The target is an ISAs1 family transposase from Streptococcus, or possibly one domain of it.

Target sequence: LRTIDIRKSIVTIDAMGTQTAIVDTIIKGKADYCLAVKGNQETLYDDIALYFSDVNLLEELQENAQYYQTVEKSKGQIEVREYWVFSDIKWLCQNHPKWHKLRGIGMTRNTIDKDGQLSQENRYFIFSFKPDVLTFANCVRGHWQIESMHWLLADREYALVIGRCLS

The site consists of a strand near each end of the target chain, together with neighbouring helices and loops. The starting design is a 79-residue minibinder with two helices and three strands. Its third strand pairs with both target strands, its second pairs with the C-terminal one, and its helices cover largely nonpolar side chains.

Starting binder sequence: QTIEDRLFDYLLDFLARRGDLYQLEEDMFLVIFRGVKSEEALFLMIFEKVVFVQNSMPEDSPVRIIWTLKEINGGGSNQ

In silico complex, binder last:
């Protein structure tokens, strides 16, 4: 219906760079964001974490969320990556009006099964694009690539990972 | 070769003139920028060029450019 909901680049950055000023720059440039949320954004992170800390509430929310998963089998281990997109977030938008064009929360859960030994990690993201779990999964995939291959390098160096996805 | 392919190649060439370009996957690339004096200036340079390239694609193109910029420091949280 509207021309504003596609054709925009998506910026993902580390949680250290998640700030309302960066969001404003991105939105003014007519791009979308998908940003990791960690404890360095204490109020925003606390609200998201508290909201999802109730097991019964989380189960109900997940039943109504868009969901996607991938399973990768490699030598000696199975890695399951799960993605949820939650779009009924008026409560968060009302509490955080400075986060412009906030349209959804993404949650990932990575489970690695190595010879029966399970490890599991959850992460939260906020985004501005039209809620779509496949778009969210593509954003996070790029982020994981940097983390898996990131090595200690000389001072004042920056890594850019850049790619394309179909949406 | 599609217009999206040519535009993305143009973007990669622009970036490769300013940093060291490596291919990670078919549609995913890494660029290392060294001796960076201003993170904000680097971010804006990349941002403006990516926006230009994306807006040059057809309005109905299914292609979206996705990018992440991260500082590499000794003793960083990732090791």
């Amino acid at each position: 219906l509207r021309t504003i909901d596609i054709r925009k680049s998506i910026v993902t950055i580390d949680a250290m760079g998640t700030q309302t000023a960066i969001v404003d720059t991105i939105i003014k440039g007519k791009a979308d964001y998908c940003l990791a949320v960690k404890g360095n954004q204490e109020t925003l992170y606390d609200d998201i974490a508290l909201y999802f800390s109730d097991v019964n509430l989380l189960e109900e929310l997940q039943e109504n969320a868009q969901y996607y998963q991938t399973v990768e089998k490699s030598k000696g281990q199975i890695e399951v990556r799960e993605y949820w997109v939650f779009s009924d977030i008026k409560w968060l938008c009302q509490n955080h009006p400075k986060w412009h064009k906030l349209r959804g929360i993404g949650m990932t859960r990575n489970t690695i099964d190595k010879d029966g030994q399970l490890s599991q990690e959850n992460r939260y993201f906020i985004f501005s694009f039209k809620p779509d779990v496949l778009t969210f999964a593509n954003c996070v995939r790029g982020h994981w690539q940097i983390e898996s291959m990131h090595w200690l390098l000389a001072d004042r160096e920056y890594a850019l990972v850049i790619g394309r996805c179909l949406s | 070769q599609t217009i999206e392919d040519r535009l993305f190649d143009y973007l990669l060439d622009f970036l490769a003139r300013r940093g060291d370009l490596y291919q990670l996957e078919e549609d995913m690339f890494l660029v290392i920028f060294r001796g960076v004096k201003s993170e904000e200036a680097l971010f804006l340079m990349i941002f403006e060029k990516v926006v230009f390239v994306q807006n040059s694609m057809p309005e109905d193109s299914p292609v979206r450019i996705i990018w992440t910029l991260k500082e590499i420091n000794g003793g960083g949280s990732n090791q």

All structures and binding outcomes described here are computed rather than measured. Each variant is built on and compared with the reference, the best design so far, and its substitutions are carried forward only if it becomes the new reference.

## Variant 1: W67F

W67F is predicted to boost binding and becomes the reference. In the middle of the binder's third strand, phenylalanine keeps tryptophan's backbone hydrogen bonds to target Ile10 and Thr12 and lies against the same Val11, Leu160 and Ile162. Next door, binder Thr68 gains contact with target Gly142. The smaller ring may fit more easily, but such similar contacts leave the gain largely unexplained.

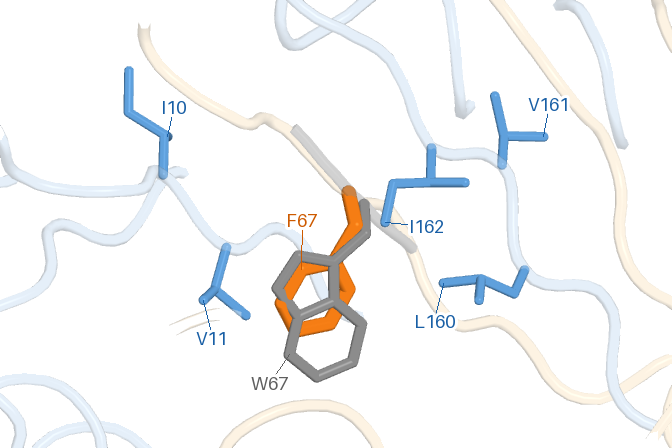
W67F, with the old side chain in gray, the new one in orange, and target residues including Val11, Leu160 and Ile162 in blue. Each close-up shows one of several predicted models, with close polar atoms joined by dashes; the text follows the consensus of the predictions, so the two can differ.

## Variant 2: M28R and F67W

Combining M28R with the reversion F67W leaves predicted binding about the same. On the second strand, binder Met28 touches target Arg141, Gln145 and Val161. Arginine hydrogen-bonds to Gln145 and the Asn138 backbone, but brings a positive charge close to Arg141. Binder Trp67 retains phenylalanine's contacts. Gains and costs may cancel, and the reference stands.

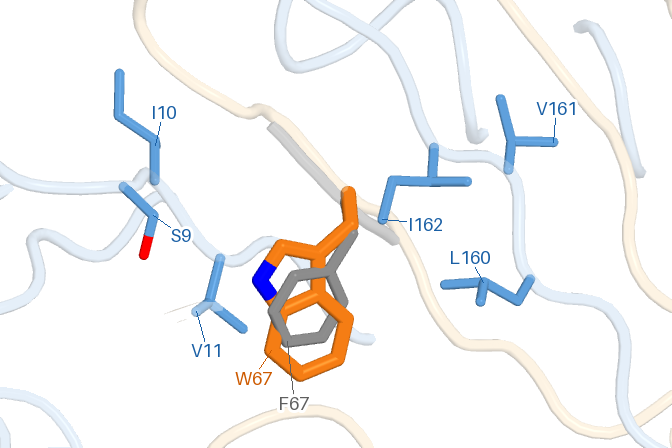
F67W beside target Ile10, Val11, Leu160 and Ile162.

## Variant 3: E39D and F43Q

With E39D and F43Q, both in the binder's second helix, the modelled interface deteriorates. Aspartate preserves glutamate's hydrogen bond and packing with target Tyr158. Glutamine, however, finds no lasting partner where phenylalanine covers target Val11, Ile13, Ile22 and Ile26. Uncovering this hydrophobic patch is the likelier cause, although neither substitution is tested alone.

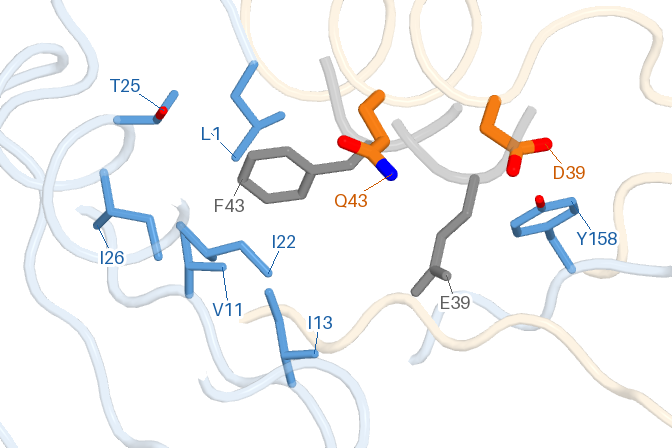
F43Q and E39D with target Val11, Ile13, Ile22, Ile26 and Tyr158.

## Variant 4: V63L

V63L makes little difference to predicted binding. At the start of the binder's third strand, valine rests against target Arg164, whereas leucine reaches Leu166 instead. Binder Phe8 also loses touch with target Ile162, which suggests that this contact is dispensable.

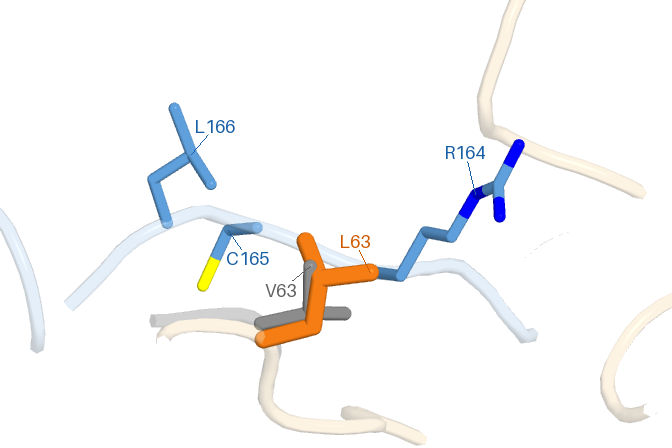
V63L near target Arg164, Cys165 and Leu166.

## Variant 5: E25Q

The modelled interface holds steady with E25Q. Glutamate on the binder's first strand forms a salt bridge with target Arg141 and a hydrogen bond with Gln145, and glutamine maintains neither. These polar interactions seem to add little, perhaps because water serves as well.

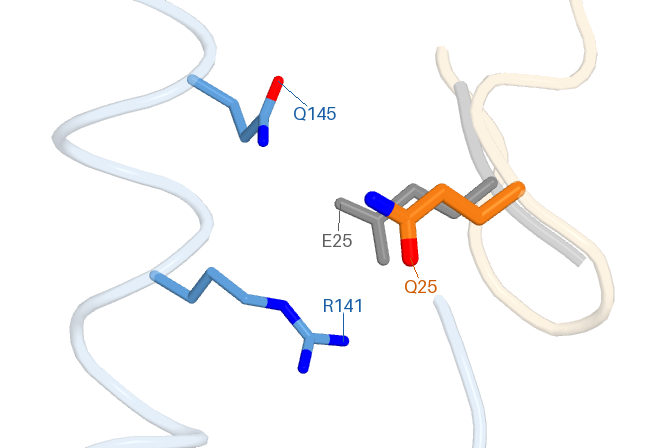
E25Q with target Arg141 and Gln145.

## Variant 6: I65H

I65H is predicted to diminish binding sharply. Isoleucine in the binder's third strand contacts target Ile162 and pairs its backbone with Ile10. Histidine gives up both and lies against Arg164, while the binder's second helix picks up contacts with target Ile4 and Ile6. A polar ring probably suits this nonpolar position poorly and disturbs the strand pairing.

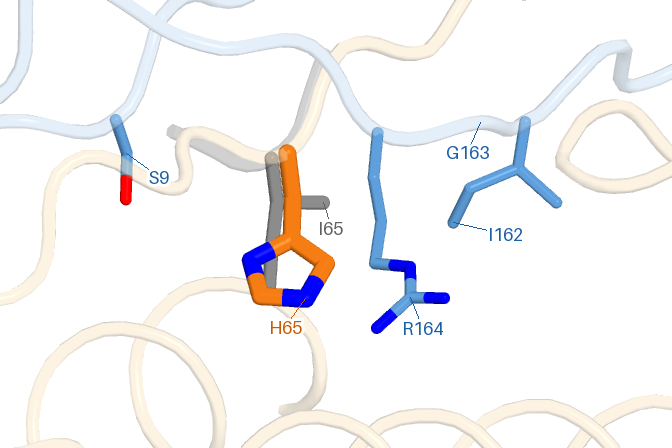
I65H among target Ser9, Ile162, Gly163 and Arg164.

## Variant 7: D60M and L69Y

Together, D60M and L69Y have no clear effect on predicted binding. Binder loop position 60 has no persistent target contact with either side chain. In the third strand, tyrosine keeps leucine's contact with target Tyr158 and backbone bond to Thr12, but loses those with Leu160 and Asp14. The pair is tolerated despite these losses, but is not kept.

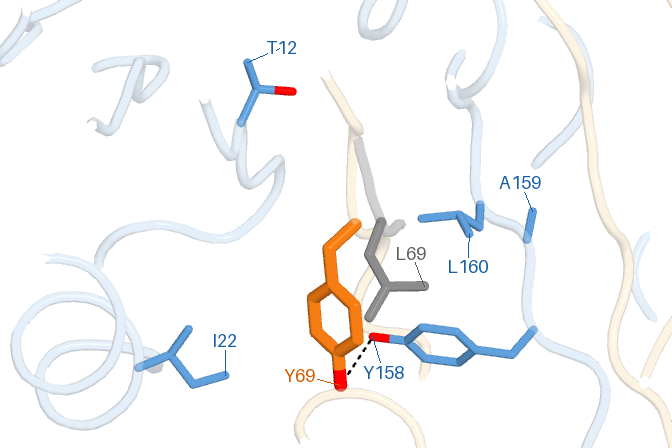
L69Y beside target Thr12, Tyr158 and Leu160.

## Variant 8: T68Q

The modelled interface deteriorates markedly with T68Q. Threonine in the binder's third strand hydrogen-bonds to target Thr12 and fits against Gly142 and His143. Glutamine keeps the backbone pairing with Val161, bonds to His143 and reaches Ile146, but loses the Thr12 bond and the Gly142 contact. A short, β-branched residue probably fits better between target strand and helix, and new hydrogen bonds do not make up for its removal.

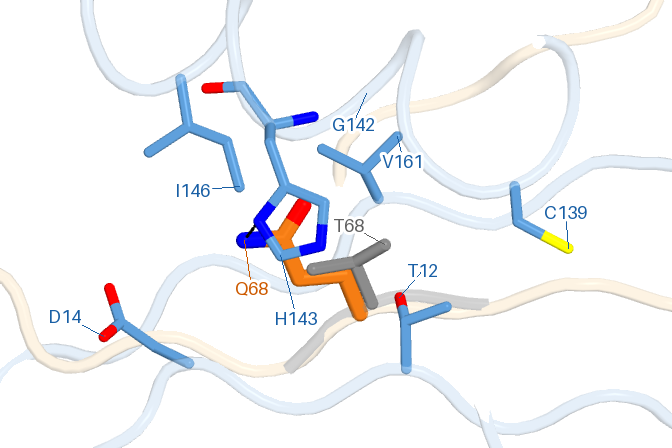
T68Q with target Thr12, Gly142, His143 and Ile146.

## Variant 9: R34K and F67I

Predicted binding is essentially unchanged by R34K with F67I. In the loop after the binder's second strand, lysine still touches target Glu157 but lacks arginine's salt bridge. Isoleucine preserves phenylalanine's backbone bonds and its contacts with target Val11, Leu160 and Ile162. Although the substitutions are not separated, this suggests that binder position 67 can do without an aromatic ring.

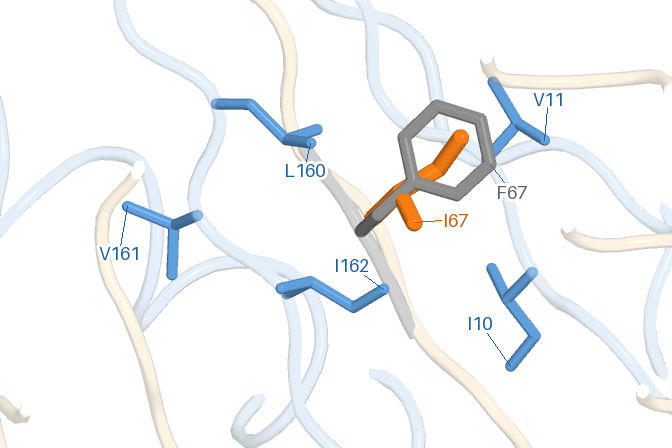
F67I beside target Val11, Leu160 and Ile162.

## Variant 10: I66F

I66F is predicted to diminish binding. From the binder's third strand, isoleucine contacts target Ile10 and Cys165 in the strands and Asn138 and Cys139 in a helix. Phenylalanine keeps the strand contacts but leaves the helix, lying along Gly163 and Arg164. The ring may be too bulky for the space that isoleucine fills.

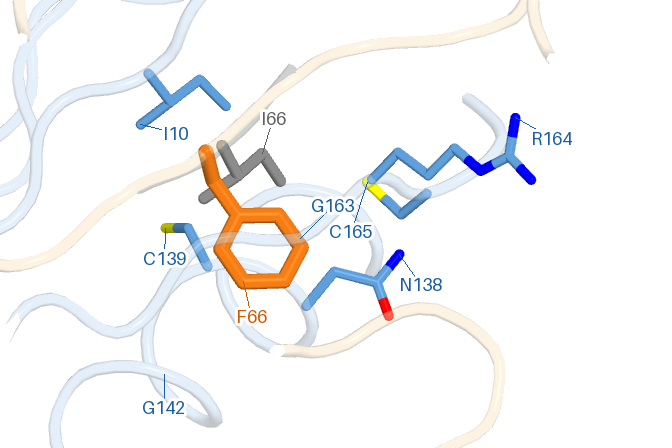
I66F among target Ile10, Asn138, Cys139, Arg164 and Cys165.

## Variant 11: F67H

F67H causes a large deterioration in the modelled interface. Histidine still pairs with target Ile10 and Thr12 and touches Val11, Leu160 and Ile162, so its contacts alone explain little. Tryptophan, phenylalanine and isoleucine are all accommodated here, which points to the cost of burying polar ring nitrogens among hydrocarbon side chains.

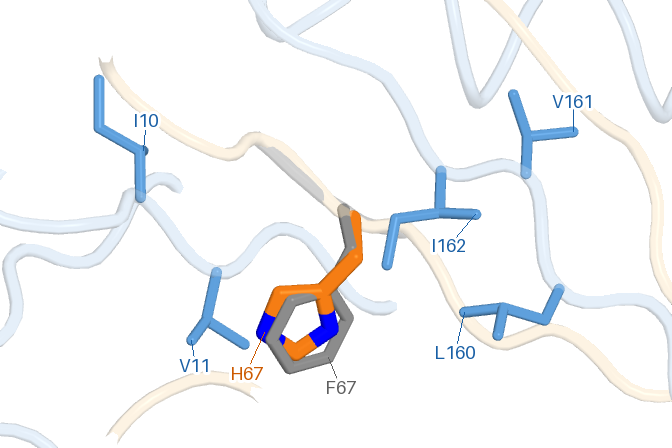
F67H with target Ile10, Val11, Leu160 and Ile162.

## Variant 12: Q54D

Predicted binding diminishes with Q54D, in the binder's second helix. Like glutamine, aspartate touches target Lys8, and it adds hydrogen bonds to Ser9. Elsewhere, binder Leu30 and Phe43 lose contact with target Ala159 and Ile26, but the same losses are tolerated in variant 7. The contacts give no clear explanation, though aspartate's low helix propensity may contribute.

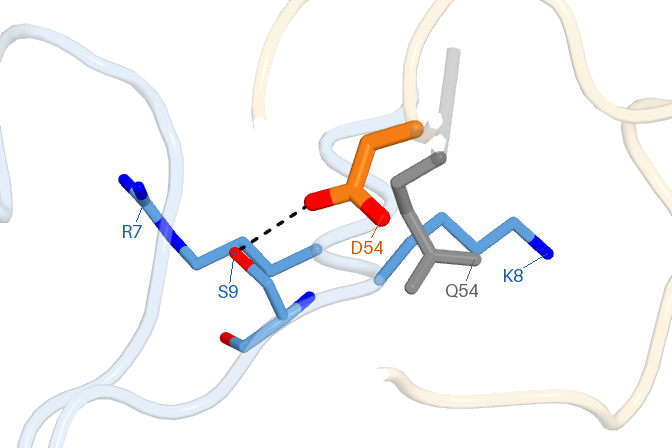
Q54D near target Arg7, Lys8 and Ser9.

## Variant 13: F47E

F47E is predicted to diminish binding greatly. Phenylalanine in the binder's second helix spreads over target Val11, Thr25, Ile26, Gly29 and Ala31, whereas glutamate only grazes Ile26. The backbone bond between binder Phe67 and target Ile10 also disappears. A charge is probably unwelcome on this mostly nonpolar surface, and removing the ring may loosen the adjacent strand pairing.

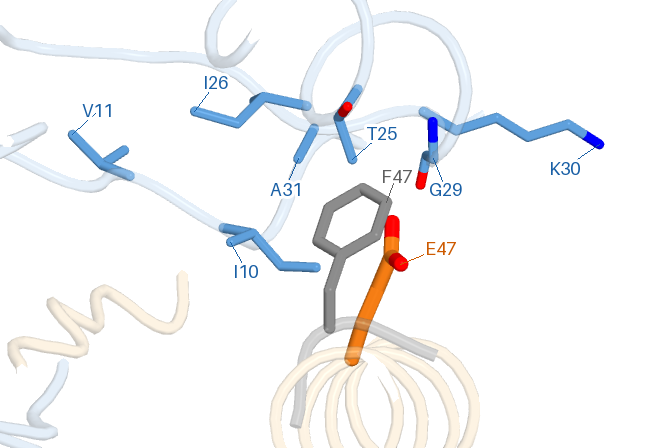
F47E with target Val11, Thr25, Ile26, Gly29 and Ala31.

## Variant 14: M28S and P62D

With M28S and P62D, the modelled interface improves, and both enter the reference. Serine on the binder's second strand only brushes the target where methionine lies against Arg141, Gln145 and Val161. In the loop before the third strand, aspartate keeps proline's backbone bonds to target Ser167 but loses contact with Leu166. Farther away, binder Ile72 gains contact with target Leu153. The thinner local contacts do not explain the gain, and neither substitution can be credited alone.

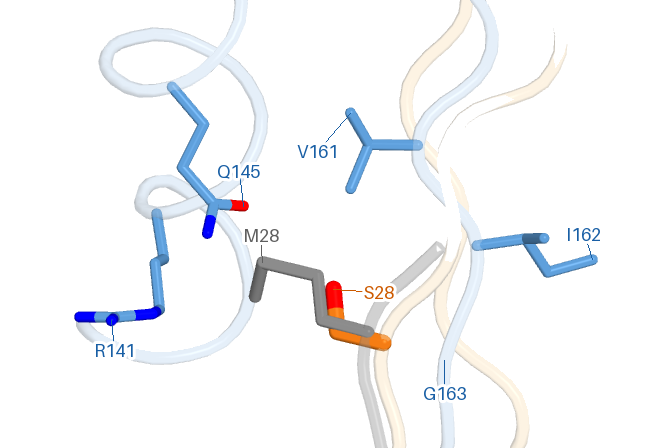
M28S beside target Arg141, Gln145 and Val161.

## Variant 15: L12E

L12E is predicted to boost binding and is carried forward. Leucine in the binder's first helix makes only glancing contact with target Ile162, and glutamate has no consistent target partner. Elsewhere, binder Asp27 and Phe29 gain packing against target Arg164 and Ile162, while binder Leu30 and Ile32 lose some contacts. The benefit is probably indirect, perhaps because a charged, helix-friendly residue suits this peripheral position.

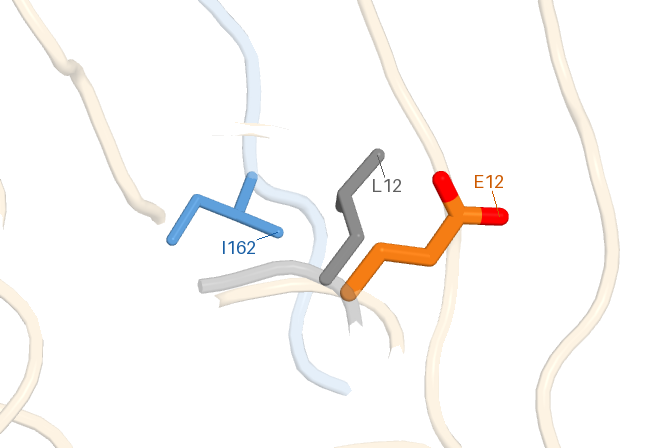
L12E with target Ile162.

## Variant 16: V63I

V63I leaves the modelled interface much as it is. Isoleucine rests on target Arg164 just as valine does, and no other contacts shift. Taken with V63L, this suggests that the start of the binder's third strand accepts a larger aliphatic residue without benefiting from it.

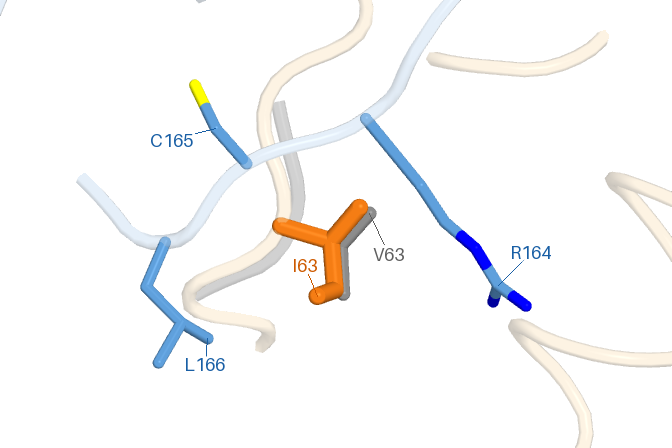
V63I near target Arg164, Cys165 and Leu166.

## Variant 17: K70S

Predicted binding stays level with K70S. Lysine, late in the binder's third strand, forms salt bridges with target Asp14 and Glu147. Serine loses these but keeps the contact with Ile146 and the backbone pairing with Ala159. As with E25Q, the charge pairing appears to contribute little, and the reference is unchanged.

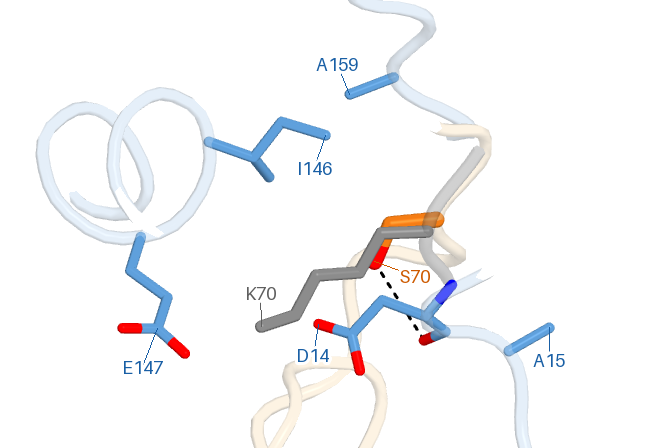
K70S among target Asp14, Ile146, Glu147 and Ala159.

## The final design and what the predictions favor

The best design is variant 15, which carries L12E, M28S, P62D and W67F. It is predicted to bind far better than the starting design, and its interface is modelled with confidence.

Final binder sequence: QTIEDRLFDYLEDFLARRGDLYQLEEDSFLVIFRGVKSEEALFLMIFEKVVFVQNSMPEDSDVRIIFTLKEINGGGSNQ

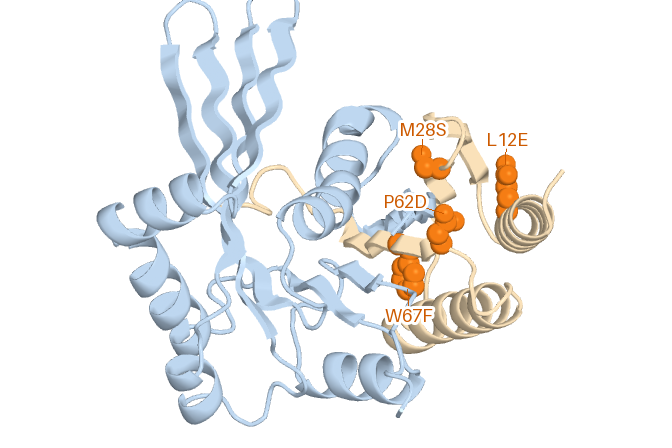
The final complex, with the target in pale blue, the binder in pale orange, and side chains that differ from the start as orange spheres.

The predictions favor a binder whose third strand pairs with both target strands, around Ile10 to Thr12 and Glu157 to Cys165, supported by backbone pairing from its second strand. The centre of the third strand is the most selective stretch tested. It favors isoleucine at binder positions 65 and 66, a hydrophobic residue such as phenylalanine at 67, and a compact threonine at 68. In the second helix, Phe47 and probably Phe43 supply the large nonpolar side chains that suit the target surface around Val11 and Ile26.

There is more freedom at the margins. The salt bridges from binder Glu25 and Lys70 are individually dispensable, position 63 accepts several aliphatic residues, and the models favor Glu12 and the combination of Ser28 with Asp62. They disfavor histidine at 65 or 67, a bulky ring at 66, a longer polar side chain at 68, glutamate at 47 and aspartate at 54. Against this target, predicted binding appears to depend more on strand pairing and well-fitted hydrophobic side chains than on added hydrogen bonds or charge pairs from side chains.